# Designing a minibinder for an SgcJ/EcaC family oxidoreductase

The target is a bacterial SgcJ/EcaC family oxidoreductase.

Target sequence: MDQDTERDLAAIKRLHDIDMRASKEGDFATLRTLMTADAVVLPPGGRPISGRDEIAAHFVRTKAAMRRFEVLDYVLDFAEVRIAGDYAFEWGEIRGSMRVRPDGRPAHSSYKVMRILQKQSDGEWKVHRTIWNENA

Starting binder: SEERKREILDLAIEFLFQGGPGLSDEDVEEFDSIMELALDNPDADDEDVLEETERKLREFIERQR

The predicted pose of the binder on its target:
């Protein structure tokens, strides 16, 4: 594995780590910074959401709807990350758990996910395209 | 029943995890009012109330599609 690939994989791991922490904490200001300006998400049961600002606004409203709930865990478990120039393709699983505040019984969800990542001019990687849906 | 109430809450949690697009401020308030029926209502264990709560939640979720 050459040095450029090692650096890219390390940057992608940093992206994953920040993503998981910010998602668990509901830190949508940080999550917004992880997306390209023209990012697109393709959520289950909904229309595509295009543009970083539109995606961030959607997540803020979802957080408002979650005020009676807390996130207990959020895991991105990518089985494959493949780098091709300034793009990377990754797929895997999203696992999460939530409960009704303050001590409700936890509920668990899991989704398959595929993302396209894009390398920025500063060498950091951002989420460019995301699609996810239920495993069943 | 406790089981039906749990199923309602699981459905709500799954909806929140999916992050369905298009929630307005009014949608957030509607979702919260449905959760109030399930959680803060003294009649929340009544099967007729649970049926109504589940119906409202499912109709709300379908409108977000």
């Amino acid at each position: 594995m050459d040095q450029d690939t090692e650096r890219d994989l390390a940057a992608i791991k940093r992206l994953h780590d920040i993503d998981m922490r910010a998602s668990k904490e509901g830190d949508f200001a940080t999550l917004r910074t992880l997306m390209t300006a023209d990012a697109v998400v393709l959520p289950p049961g909904g229309r595509p959401i295009s543009g970083r600002d539109e995606i961030a606004a959607h997540f803020v409203r979802t957080k408002a709807a979650m005020r009676r709930f807390e996130v207990l865990d959020y895991v991105l478990d990518f089985a494959e990350v493949r780098i091709a120039g300034d793009y990377a393709f990754e797929w895997g699983e999203i696992r999460g758990s939530m409960r009704v505040r303050p001590d409700g019984r936890p509920a668990h969800s899991s989704y398959k996910v595929m993302r396209i990542l894009q390398k920025q001019s500063d060498g950091e990687w951002k989420v460019h395209r995301t699609i996810w849906n239920e495993n069943a | 029943s406790e089981e039906r109430k749990r199923e309602i809450l699981d459905l709500a949690i799954e909806f929140l995890f999916q992050g369905g697009p298009g929630l307005s401020d009014e949608d957030v308030e509607e979702f919260d009012s449905i959760m109030e029926l399930a959680l803060d209502n003294p009649d929340a264990d009544d099967e007729d109330v649970l049926e109504e709560t589940e119906r409202k939640l499912r109709e709300f979720i379908e409108r977000q599609r």

All structures and effects on binding here are computed rather than measured, each outcome reflecting an assessment of the predicted interface.

## The helices facing target residues 64–69

In the model, does the binder change Ala12Phe tighten or loosen the complex? It loosens the modelled complex, so the template, meaning the best design so far, remains the starting binder. In helix 1, Phe12 packs against target Phe69, which alanine only grazes, but binder Val28 loses target Ala64 and Ala65. The ring may displace helix 2.

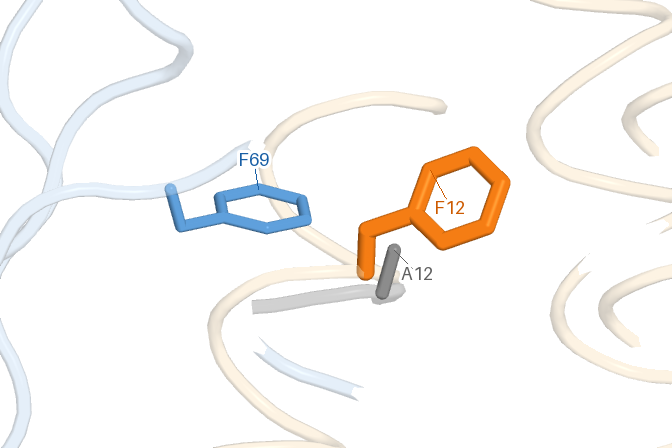
Ala12Phe beside target Phe69, with the old side chain gray, the new one orange and target residues blue. Only one of the repeated predictions is pictured each time, with dashes for its possible hydrogen bonds; a bond that most other predictions lack is treated as absent in the text.

Is Arg6Lys/Asp32Asn/Glu36Lys/Gln64Val predicted to make a weaker binder? Yes, a weaker one. In helix 2, Asn32 trades salt bridges with target Arg67 and Arg68 for a hydrogen bond to target Ala64's backbone. Lys6 still faces a like charge, target Arg105, while binder positions 36 and 64 stay peripheral. Losing negative charge is a plausible cause.

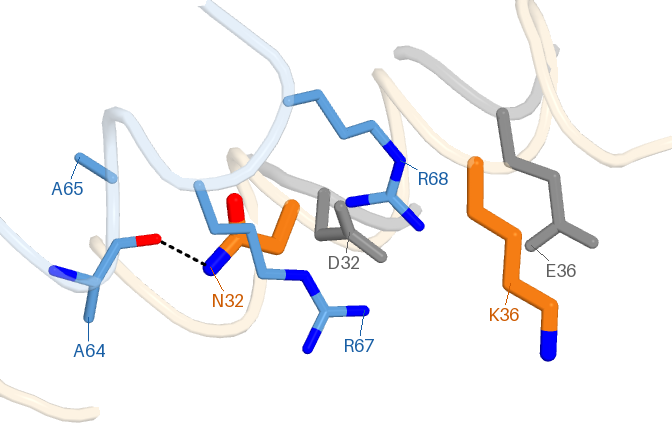
Asp32Asn/Glu36Lys near target Ala64, Arg67 and Arg68.

If we introduce Asp32Ser alone, should we expect improvement? No, expect a decline. One hydrogen bond to target Arg67 replaces both salt bridges, and binder Val28 loses target Ala65. The paired arginines apparently prefer a carboxylate to a neutral polar group.

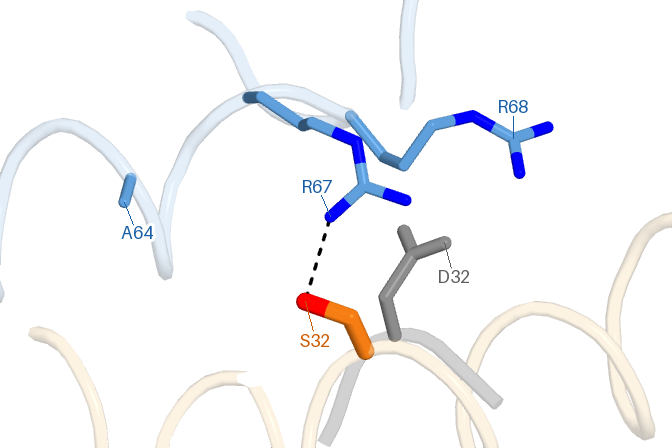
Asp32Ser near target Ala64, Arg67 and Arg68.

Would Ala12Trp count as affinity-maturing? No, predicted affinity erodes sharply. The binder cannot be placed reliably, so its new contacts are unknown. Alongside Ala12Phe, this suggests little room for bulk beside target Phe69.

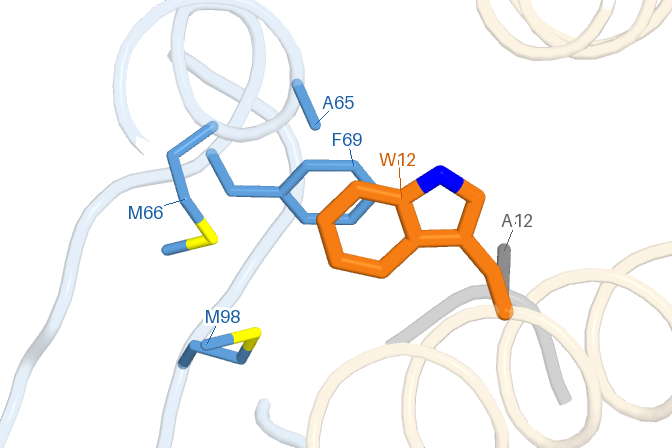
Ala12Trp with target Ala65, Met66, Phe69 and Met98.

## The binder loop and the start of helix 1

Does Gly22His tighten or loosen the modelled complex? It tightens it and joins the template. This loop position brushes target His58 and now also Arg47, too lightly to explain the gain. Elsewhere, binder Phe17 gains target Tyr74, while binder Gln18 exchanges contacts with target Pro44 and Glu134 for a backbone hydrogen bond to Tyr111. The effect may be indirect.

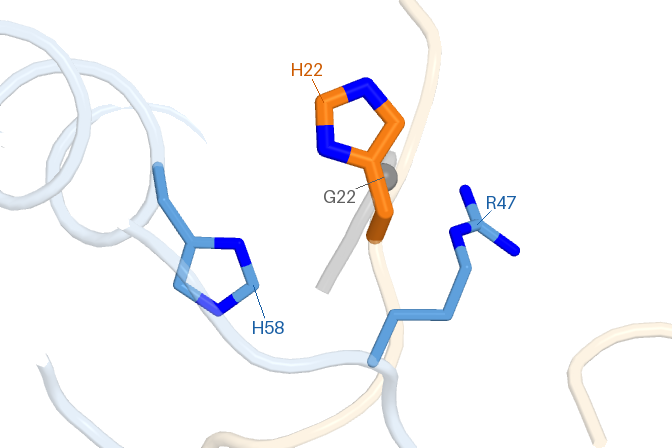
Gly22His near target Arg47 and His58.

Might Glu2Ala/Arg6Gln/Asp10Glu/Ser24Thr weaken predicted binding? It strengthens it, in fact, and all four changes enter the template. Gln6 keeps packing against target Arg105, sheds the like charge and hydrogen-bonds to that residue's backbone. Glu10 gives up a salt bridge with target Arg105 to rest against Ala107. Binder position 2 still lacks a stable contact, and 24 only skims target Arg61. Relieved repulsion may help, though no change is isolated.

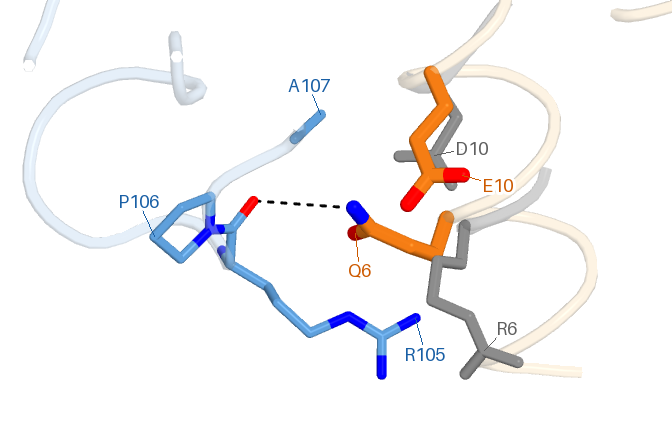
Arg6Gln/Asp10Glu beside target Arg105, Pro106 and Ala107.

Should we expect Pro21Gly to improve the binder? No, expect no meaningful difference, and proline stays. Light loop contacts give way to a backbone hydrogen bond to target His58. Binder Gly19 gains another to target Thr62, but binder Gln18 loses its bond to target Tyr111. Added flexibility may offset the gains.

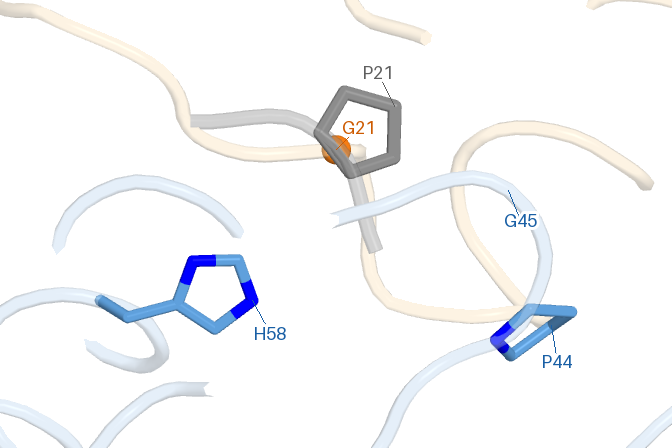
Pro21Gly near target Pro44, Gly45 and His58.

## The central contacts and outlying helix 3

Would Ala12Glu/Gln18Ile/Thr24Asn/Phe31Arg mature affinity? No, predicted affinity falls steeply. No dependable complex emerges to explain why. In the template, binder Phe31 lies against target Ala65 and Phe69, with binder Ala12 also near Phe69. Two new charges in this nonpolar region could disturb docking or folding.

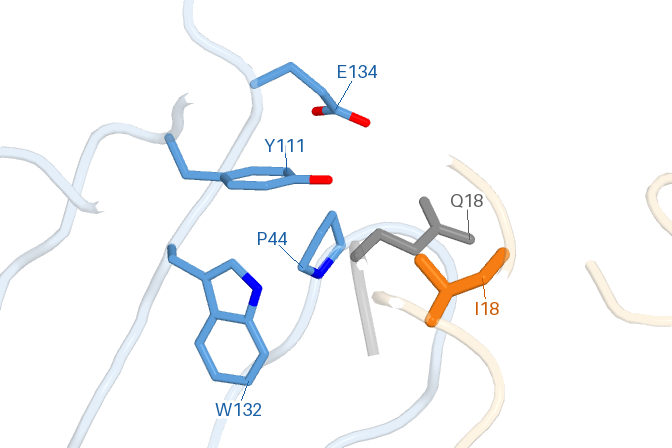
Gln18Ile, with the variant overlaid on the template's pose, near target Pro44, Tyr111, Trp132 and Glu134.

Does Phe17Met/His22Phe/Phe31Met/Asp40Ala make a weaker binder in the model? Yes, it does. Met17 keeps target Gly96 and Met98 but loses Tyr74, Ser109 and Tyr111. Met31 loses target Phe69 and scarcely reaches Ala65, Ala40 forfeits a salt bridge with target Arg68, and Phe22 stays peripheral. New salt bridges from binder Glu29 and Glu36 apparently cannot compensate.

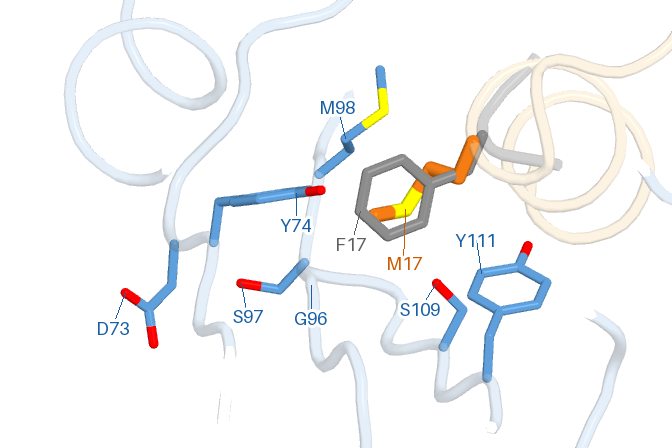
Phe17Met among target Tyr74, Gly96, Met98, Ser109 and Tyr111.

If we introduce Glu51Ala, should the binder improve? No, expect much the same, and the template stands. Neither side chain at this helix 3 position makes a lasting target contact, which probably explains the indifference.

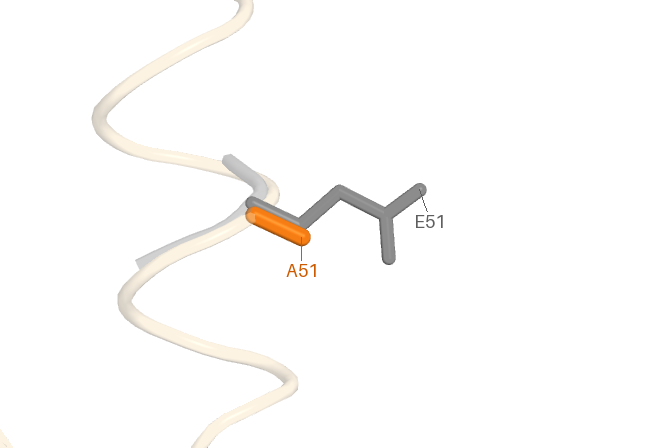
Glu51Ala, with no target residue close enough to draw.

Is Gln6Glu/Gln18Arg/Met35Leu/Leu39Phe affinity-maturing? No, it greatly erodes predicted affinity. Glu6 forms a salt bridge with target Arg105 but loses the bond to its backbone. Arg18 rests on target Pro44, abandoning backbone hydrogen bonds to Tyr111 and Trp132. Leu35 keeps methionine's partners, while Phe39 loses target Arg68. An attractive charge pair does not rescue this combination.

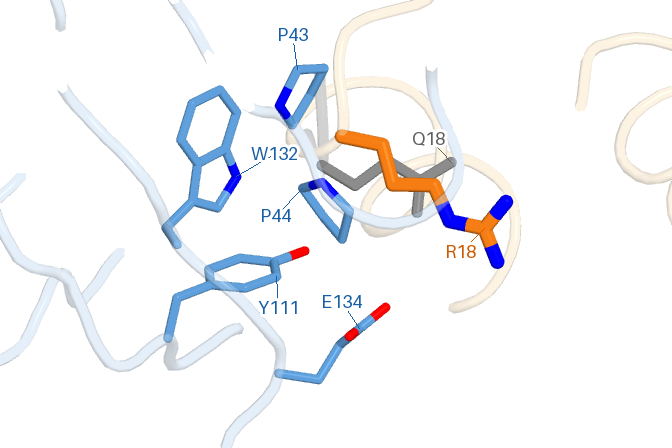
Gln18Arg near target Pro44, Tyr111, Trp132 and Glu134.

In the model, does Leu9Ile/Ala12Ser/Leu16Met/Leu23Val tighten or loosen the complex? It loosens it. Ile9 and Val23 preserve the old contacts, Ser12 packs against target Phe69, and Met16 adds target Met98. However, binder Gln6 loses its hydrogen bond, and binder Glu10 and Phe17 lose target Ala107 and Tyr74, respectively. Extra local packing may come at the price of shifting helix 1.

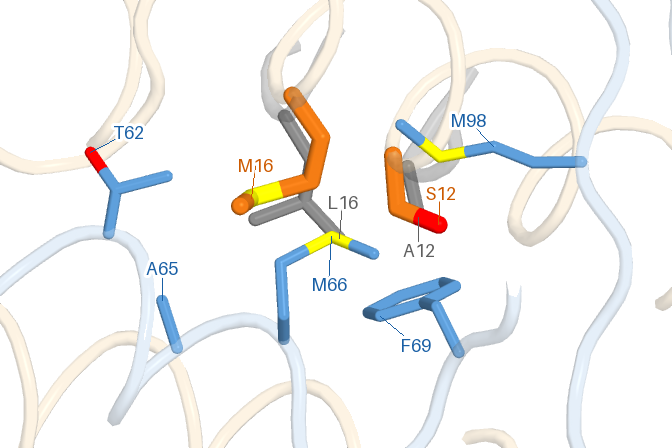
Ala12Ser/Leu16Met beside target Ala65, Met66, Phe69 and Met98.

Is Phe17Tyr/Gln18Ile/Pro21Val/His22Ile predicted to weaken the binder? Yes, it comes out weaker. Tyr17 retains the ring's packing and bonds to target Asp73's backbone, while Val21 and Ile22 gain contacts, including target Ile49 and Arg61, respectively. Yet binder positions 14 and 18 lose hydrogen bonds to target Tyr111, and binder Leu23 loses its bond to target Arg61. These losses may outweigh the additions.

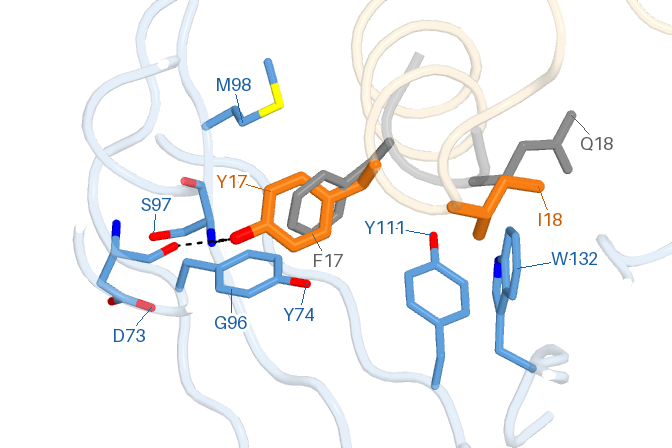
Phe17Tyr/Gln18Ile among target Asp73, Tyr74, Met98, Tyr111 and Trp132.

## The polar contacts and neighbouring packing

Should we expect improvement from Glu14Lys/Asp25Asn/Asp32Thr/Glu36Arg? No, expect a large decline. Lys14 pairs with target Glu134 but surrenders hydrogen bonds to Ser109 and Tyr111. Asn25 and Thr32 lose the salt bridges to target Arg61, Arg67 and Arg68, and Arg36 brings positive charge near target Arg67. Helix 2 probably needs to stay acidic opposite these arginines.

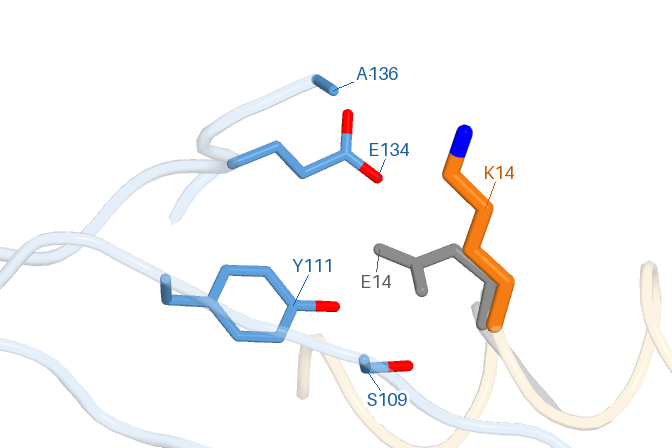
Glu14Lys near target Ser109, Tyr111 and Glu134.

Would Glu3Ile/Gln6Asn/Gln18Asn/Leu23Val mature affinity? No, computed affinity drops. Ile3 loses a salt bridge with target Arg105, which the shorter Asn6 hardly reaches. Asn18 hydrogen-bonds to target Tyr111 and Glu134 in place of the backbone bonds to Tyr111 and Trp132, while Val23 keeps its backbone bond. Side-chain length may matter even when the amide is conserved.

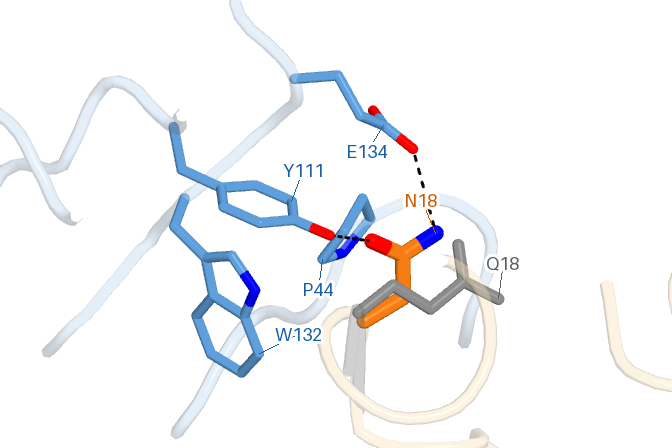
Gln18Asn near target Pro44, Tyr111, Trp132 and Glu134.

Does Gln6Arg/Glu10Asp/His22Pro/Thr24Ser tighten or loosen the modelled complex? It loosens it considerably. Three changes restore starting residues, with Arg6 again confronting target Arg105 and Asp10 only skimming target Ala107. Pro22 gains packing against target Ile49 but may constrain the loop. Its effect cannot be separated from the reversions.

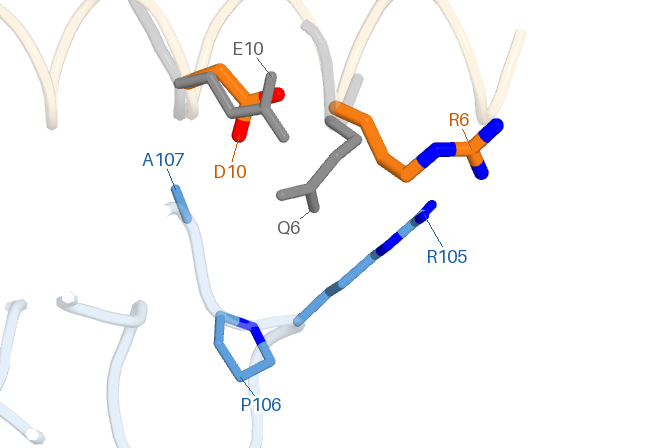
Gln6Arg/Glu10Asp beside target Arg105, Pro106 and Ala107.

Might Leu16Pro/Phe17Asp/Pro21Val/Leu23Asn make a weaker binder? Yes, a far weaker one is predicted. Pro16 loses target Ala65 and may distort helix 1, since proline cannot donate a backbone hydrogen bond. Asp17 bonds to target Ser109 and Tyr111 but loses Tyr74 and Gly96, and burying its charge is probably costly. Binder Glu14 also loses both hydrogen bonds.

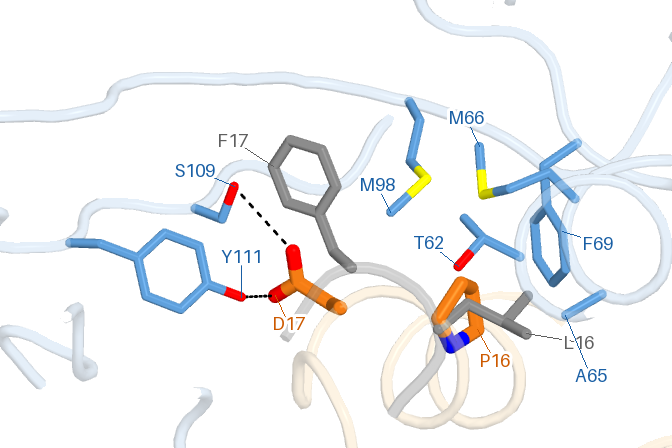
Leu16Pro/Phe17Asp among target Ala65, Met66, Phe69, Met98, Ser109 and Tyr111.

If we introduce Glu14Asp/Pro21Lys/Phe31Val/Met35Ala, should we expect improvement? No, expect a steep decline. The placement is too uncertain to read contacts. Shorter side chains could strip binder positions 31 and 35 of their packing around target Phe69, and leave Asp14 short of target Ser109 and Tyr111.

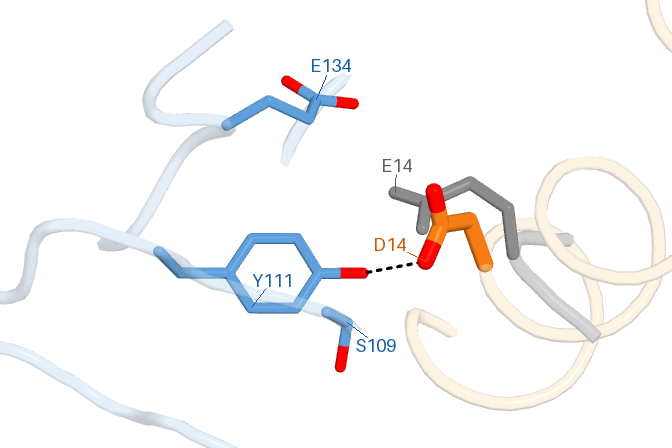
Glu14Asp with target Ser109, Tyr111 and Glu134.

## The whole interface

The best design carries Glu2Ala/Arg6Gln/Asp10Glu/Gly22His/Ser24Thr. It is predicted to be far better than the starting binder, with a confidently modelled interface.

Final sequence: SAERKQEILELAIEFLFQGGPHLTDEDVEEFDSIMELALDNPDADDEDVLEETERKLREFIERQR

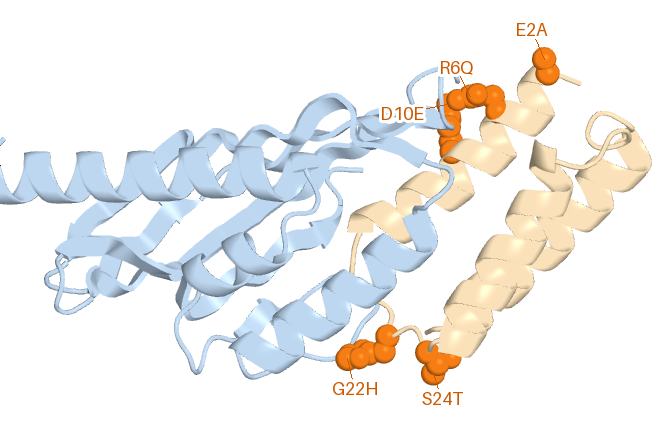
The final complex, with the target pale blue, the binder pale orange and side chains that differ from the start as orange spheres.

The predictions favor a hydrophobic centre, although most evidence comes from grouped changes. Binder Phe17 supplies an aromatic ring against target Tyr74, Gly96, Met98 and Tyr111. Sizeable nonpolar residues, binder Ile13, Leu16, Phe31 and Met35, surround target Phe69, while binder Ala12 stays small.

Around that centre, they favor acids at binder positions 25, 32 and 40 opposite target Arg61, Arg67 and Arg68, with Asp32 best supported. Binder Glu3 and neutral Gln6 suit target Arg105, and binder Glu14 reaches target Ser109 and Tyr111. The preferred binder also has His22 and keeps the backbone hydrogen bonds of Gln18, Gly19 and Leu23.

In the binder, the predictions disfavor bulk at position 12, charge or proline in the hydrophobic centre, positive residues facing the target's arginines, and new contacts that cost established ones.